Side-chain edits to a minibinder against a histidine triad nucleotide-binding protein

A loop valine, set between an aspartate and an asparagine, marks the site considered here on the target, a histidine triad nucleotide-binding protein from Alphaproteobacteria. Nothing is measured in the laboratory: every structure is computed, and every effect is judged from the predicted interface.

Target sequence: MYNSDNVFAKILGGQIPCKQVYSNEYALAFCDVNPRAKTHVLVIPRGAYTDIYDFTANAPAELQRGFWDAVRATVDTLGLNGNFRVVANTGAGAGQSVFHFHLHIMSDERFKTDF

Starting binder, 80 residues: MKKYELKISLEDFLKIKKEAQELSGEESEDGLSNQTLYEMLKLLEKQPNPEFDVKEAMKDEDFTVAEFLKEQMKELKENQ

Backbone model:
Amino acid sequence: MYNSDNVFAKILGGQIPCKQVYSNEYALAFCDVNPRAKTHVLVIPRGAYTDIYDFTANAPAELQRGFWDAVRATVDTLGLNGNFRVVANTGAGAGQSVFHFHLHIMSDERFKTDF
Amino acid sequence: MKKYELKISLEDFLKIKKEAQELSGEESEDGLSNQTLYEMLKLLEKQPNPEFDVKEAMKDEDFTVAEFLKEQMKELKENQ
């Protein structure tokens, strides 16, 4: 169940400022407040979806396409030279702390961990 | 980098941190989840006559909310 009191909903509503990287009709990309890599940017849809499971099931096709377009445009804006990770954490046990669907775009010179 | 500084007592800073932790559901006394950090930023912006301009700081390429707040707490403890 989506709870609209979360901080990403407040960012979308203009109540909390963010360091914006990219915006389109369907999504907003902004810097993580506590980056875990040289580049750490979040991309969120402009819609109330708790996680990737909710988003893929319930978002209209146009919103889903626009969201992925925003992910691509964000990478281009950041100039990551084809070297980046895109991560979606689902659930508190997997490290999700804000329950508004978001992707982490991360880049570093060399990540220390493989999957 | 000391471009930005909070003019606030350690006591008031810690009250803001505690309130932000409660608002974000943070269970650890030392916890600074991303949600807690965002709530702290909002509470600090509402302080009467704050000397910190969040919107201007956000334009700075080198500004990071987490690093700023951690350094401010360290400085406040060292000066108390």
């Amino acid at each position: 169940m989506y709870n609209s009191d979360n901080v990403f909903a407040k960012i979308l509503g203009g109540q909390i400022p963010c360091k914006q990287v990219y915006s389109n009709e369907y999504a907003l990309a902004f810097c993580d407040v506590n980056p875990r890599a040289k580049t750490h940017v979040l991309v969120i849809p402009r819609g109330a979806y708790t996680d990737i499971y909710d988003f893929t099931a319930n978002a209209p096709a146009e919103l889903q396409r626009g969201f992925w377009d925003a992910v691509r445009a964000t990478v281009d804006t950041l100039g990551l030279n084809g070297n980046f990770r895109v991560v979606a954490n689902t659930g508190a046990g997997a490290g999700q702390s804000v329950f508004h669907f978001h992707l982490h775009i991360m880049s570093d010179e060399r990540f220390k961990t493989d999957f | 980098m000391k471009k930005y500084e909070l003019k606030i007592s350690l006591e008031d800073f810690l009250k803001i941190k505690k309130e932000a932790q409660e608002l974000s559901g943070e269970e650890s006394e030392d916890g600074l989840s991303n949600q807690t950090l965002y709530e702290m930023l909002k509470l600090l912006e509402k302080q009467p006559n704050p000397e910190f301009d969040v919107k201007e700081a956000m334009k700075d390429e080198d500004f990071t909310v987490a690093e700023f707040l951690k350094e401010q707490m360290k400085e406040l403890k060292e000066n108390q």

Each variant is made from the current lead and compared with it. The first lead is the starting binder, which has no reliable placement on the target.

The combination of N34T, L37I and E39A, all in binder helix 2, weakens predicted affinity. It adds two beta-branched side chains and removes a charge, but neither design is placed well enough to trace the loss to a contact.

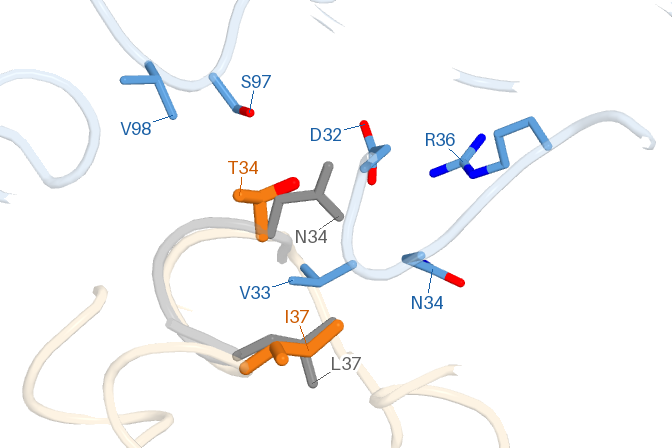
N34T and L37I, with old side chains in gray and new ones in orange, near target residues in blue, including V33, N34 and V98. Throughout, dashed lines are the polar contacts of just the one model drawn; the description keeps to bonds found in a majority of the models.

Bearing N34L, Y38L and E39A, the binder is predicted to bind less strongly. Making these helix 2 positions aliphatic leaves the binding mode unresolved.

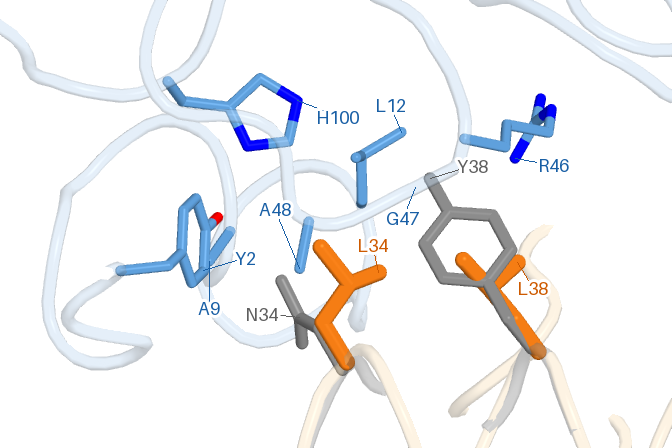
Y38L and N34L near target Y2, A9, L12 and H100, with the old binder superposed on the new pose.

With L37K and Y38F in helix 2 and A66E in helix 4, computed affinity worsens. Two nonpolar positions become charged and a ring loses its hydroxyl, though what they face is uncertain.

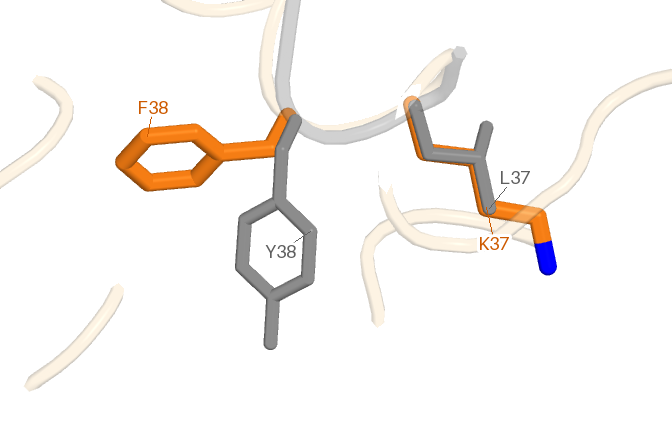
Y38F and L37K, with the old binder superposed on the new pose and no target residue nearby.

Combining E39Y in helix 2, V54S in helix 3 and D60L in the following loop lowers predicted affinity. Two acids and a small hydrophobic group are lost, with no dependable contacts to explain the result.

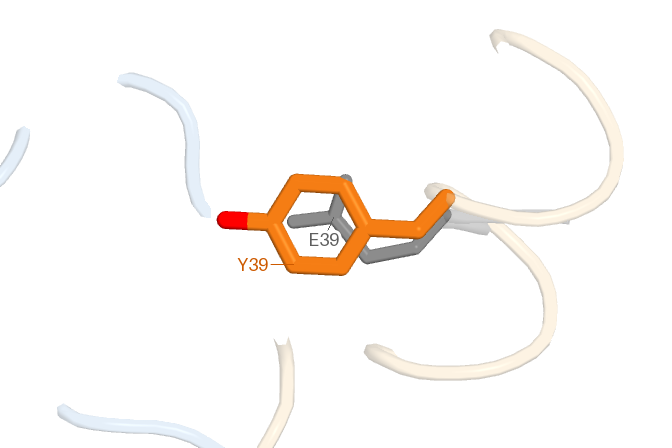
E39Y, with the old binder overlaid on the new pose and no target residue in range.

Carrying Y38Q, E39R and K42R, the binder is expected to bind less strongly. Helix 2 loses an aromatic ring and grows more positive, and its position on the target stays unsettled.

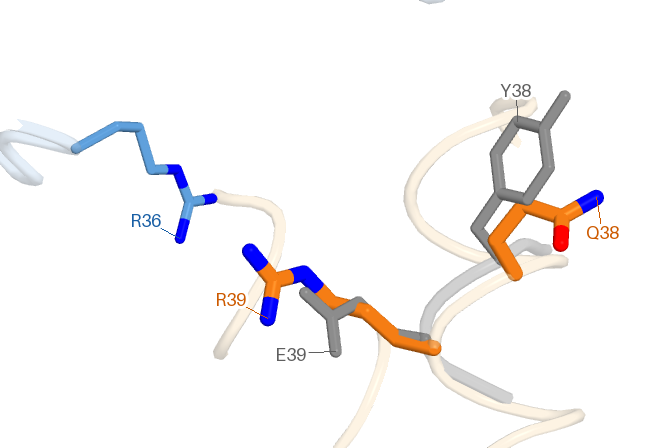
Y38Q and E39R near target R36, with the old binder overlaid on the new pose.

For N34T and Q35E in helix 2 with V65P in helix 4, computed affinity is roughly maintained. The placement remains unreliable, and the variant is set aside.

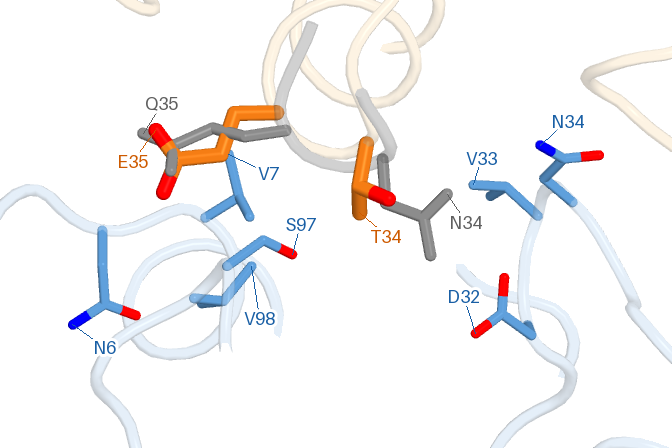
Q35E and N34T near target N6, V7, V33 and V98.

The single loop edit F63P weakens predicted affinity. Proline removes both an aromatic ring and a backbone NH, but the uncertain structures cannot show whether either matters.

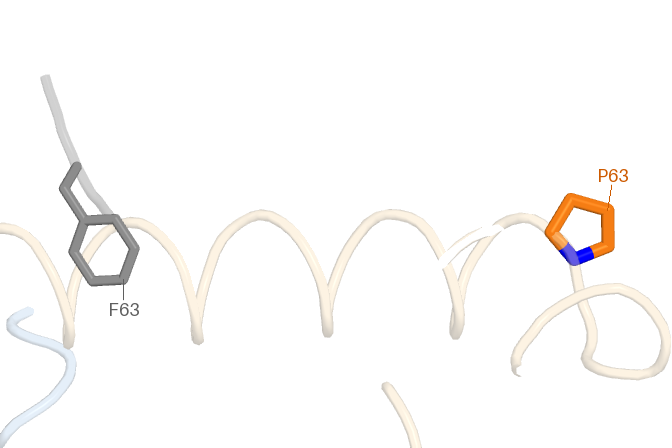
F63P, with the old binder superposed on the new pose and no target residue nearby.

Bearing E61G in the same loop, the binder is predicted to bind less strongly. Glycine may loosen the loop, although no trustworthy contact supports this inference.

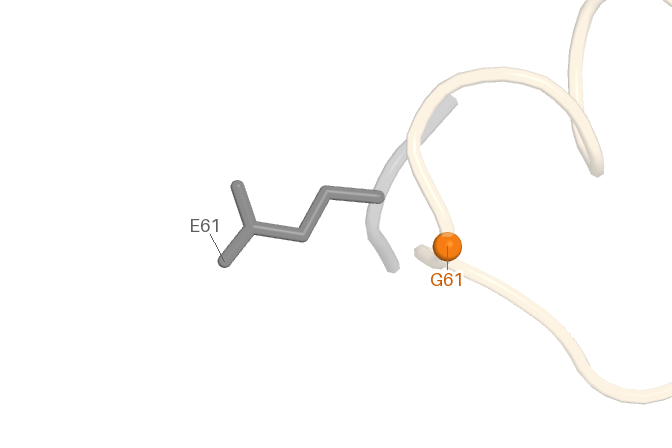
E61G, with the old binder overlaid on the new pose and no target residue in range.

With N34Q and E39R in helix 2, computed affinity falls. The longer amide and reversed charge yield no clear binding mode, and the starting binder remains the current lead.

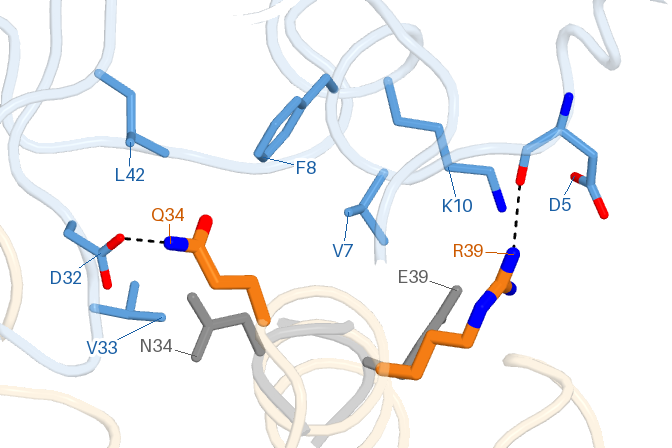
N34Q and E39R near target V7, F8, K10 and V33.

Pairing S28K in a loop with K42M in helix 2 improves predicted affinity. The binder now takes a well-defined position, with M42 against target I16 and K28 making no lasting contact. Methionine plausibly suits the nonpolar isoleucine better than a charged lysine does, though neither edit is tested alone. Both are carried forward.

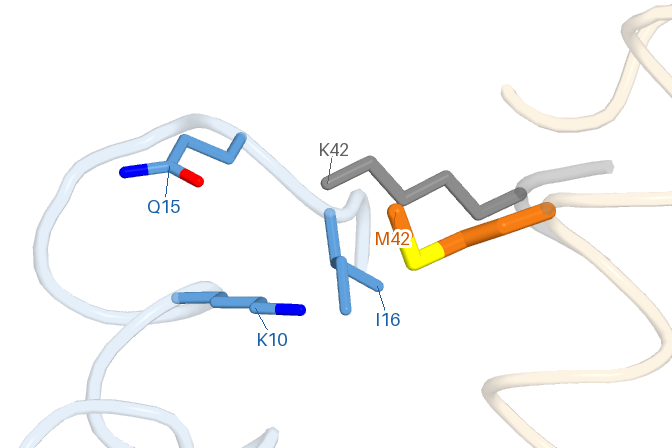
K42M near target K10, Q15 and I16.

Carrying Q35Y in helix 2 and the loop edit F63Y, the binder is expected to bind far less strongly. In the current lead, Q35 rests on target V7 and hydrogen-bonds to its backbone, while the backbone of F63 hydrogen-bonds to target K19. The variant cannot be placed reliably. Tyrosine may be too bulky to replace the glutamine, but the added hydroxyl at position 63 could also contribute.

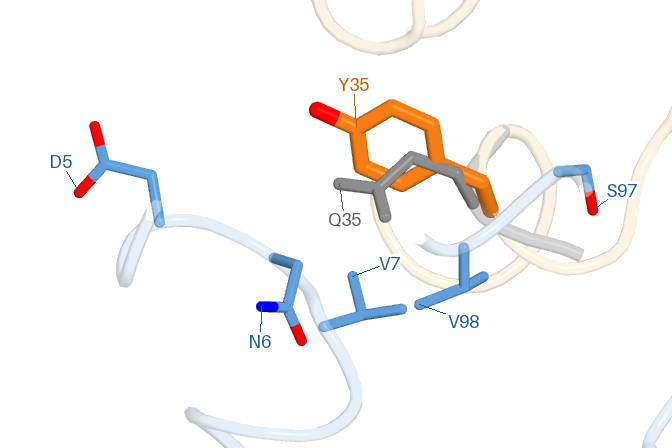
Q35Y near target N6, V7 and V98, with the variant superposed on the earlier design's pose.

With A66I in helix 4, computed affinity improves, and the edit is kept. Like alanine, the isoleucine shares a main-chain hydrogen bond with target V33 and lies against target N34. The partners are unchanged, so they do not explain the gain, though the larger side chain may cover the asparagine more fully.

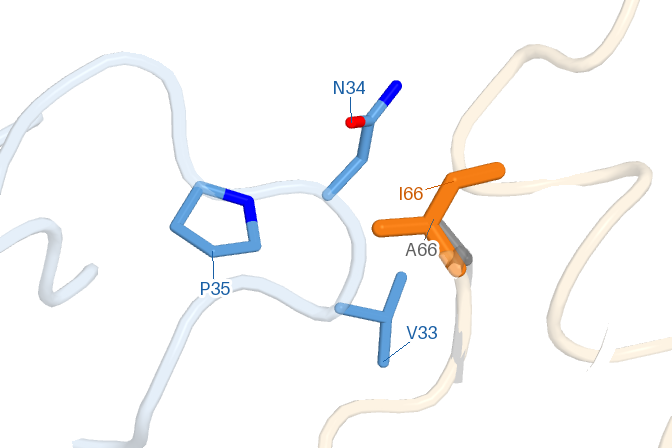
A66I near target V33, N34 and P35.

The set of V54F and M58D in helix 3 and F63E in the loop greatly weakens predicted affinity, and the defined placement is lost. In the current lead, V54 touches target P17, M58 spans target P17, C18 and K19, and the F63 backbone bonds to target K19. A short, charged aspartate seems a poor substitute for methionine across this stretch, and phenylalanine may crowd the proline, but the three effects cannot be separated.

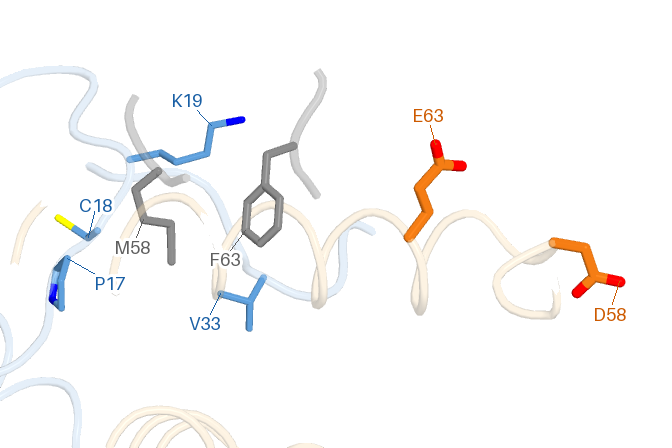
M58D and F63E near target P17, C18, K19 and V33, with the variant overlaid on the earlier design's pose.

Bearing L37F and F63R, the binder is predicted to bind much less strongly. L37 in helix 2 of the current lead sits against target V33 and N34, whereas the variant has no settled position. A rigid ring may not fit there, and arginine may be unfavorable near target K19.

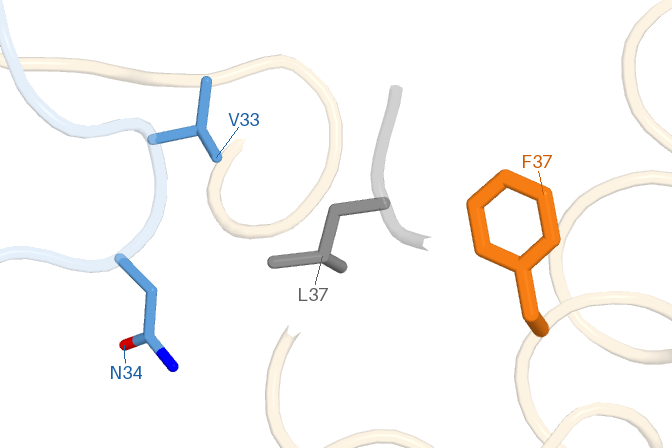
L37F near target V33 and N34, with the variant superposed on the earlier design's pose.

For L37I, Q47H and V65P together, computed affinity rises, and all three enter the current lead. I37 keeps the leucine's contacts with target V33 and N34, and P65 keeps the valine's contact with target V33. Loop position 47 has no persistent partner before or after. Isoleucine may fit more closely, and proline may steady the start of helix 4, but the contacts single out no edit.

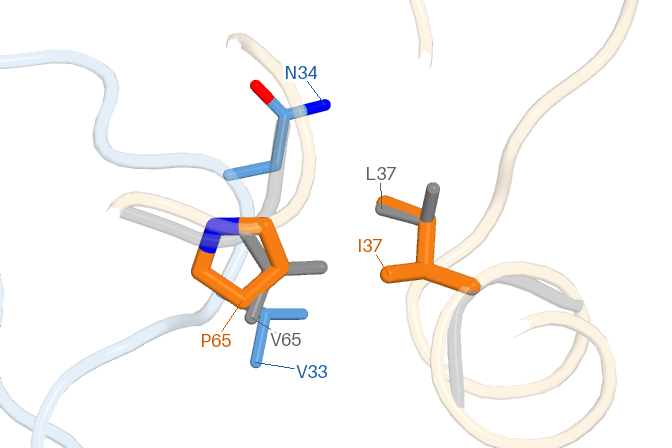
L37I and V65P near target V33 and N34.

The loop edit E61P leaves predicted affinity about as it is. Glutamate and proline each only graze target K19, which suggests that the acid adds little here. The current lead is unchanged.

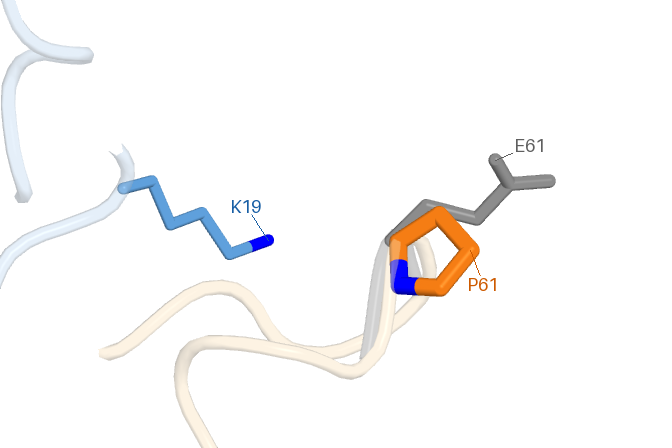
E61P near target K19.

Carrying N34T, Q35E and E61P, the binder is expected to bind more strongly, and the edits are retained. Binder N34 hydrogen-bonds to target D32 and touches target V33, whereas T34 meets target F8 and V98, a nonpolar pair that may suit its methyl group. E35 stays on target V7 without the glutamine's hydrogen bond, and P61 still only brushes target K19. Elsewhere, M42 gains contact with target P17, and I37 loses contact with target N34. Since E61P alone changes little, the helix 2 edits are the likelier source of the gain. With V65P, the same pair makes little difference to the starting binder, so its value may depend on an already established interface.

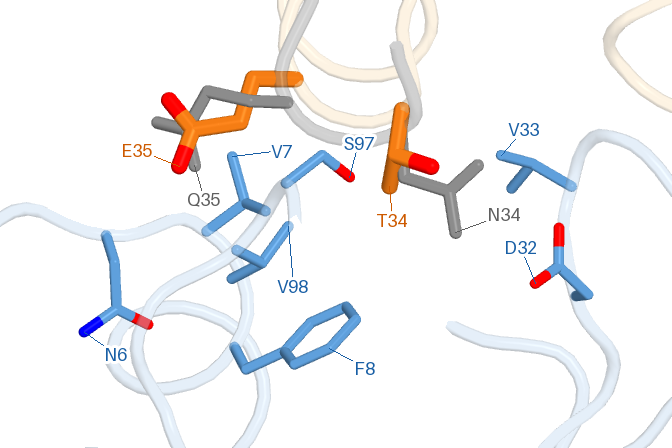
N34T and Q35E near target V7, F8, D32, V33 and V98.

This variant is the best design overall, with a confidently modelled interface and far better predicted binding than the start. It carries S28K, N34T, Q35E, L37I, K42M, Q47H, E61P, V65P and A66I.

Final sequence: MKKYELKISLEDFLKIKKEAQELSGEEKEDGLSTETIYEMLMLLEKHPNPEFDVKEAMKDPDFTPIEFLKEQMKELKENQ

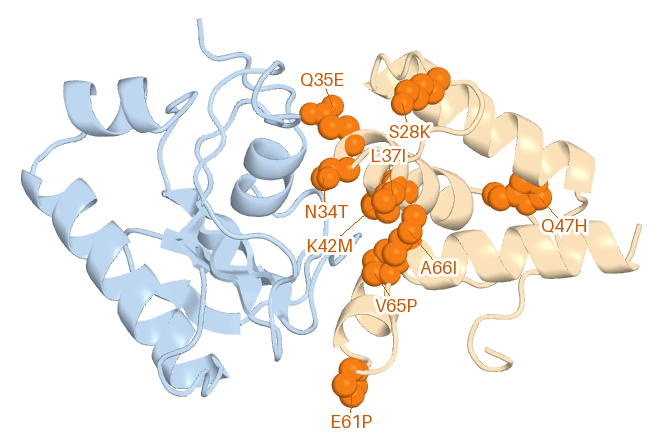
The whole final complex, with the target in pale blue, the binder in pale orange and side chains that differ from the start as orange spheres.

The predictions favor a largely nonpolar face on binder helix 2. It has a small threonine at 34 against target F8 and V98, an aliphatic side chain at 37 against target V33, tyrosine at 38 across target V7, I11, I16 and V33, and methionine at 42 over target I16 and P17. Alongside these, E35 lies on target V7, and E39 forms a salt bridge with target K10. In helix 3, V54, K55 and M58 gather around target P17, with the long methionine also reaching target C18 and K19. The backbones of binder D60 and F63 hydrogen-bond to target K19, while T64, P65 and I66 cover target V33 to P35, with isoleucine preferred to alanine at 66.

The predictions disfavor every variant that replaces binder Y38, E39 or F63, as well as those with aromatic rings at 35, 37 or 54, aspartate at 58 or glycine at 61. Of these edits, only F63P and E61G are tested alone, both without a reliable placement, so the other cautions apply to combinations rather than to single side chains.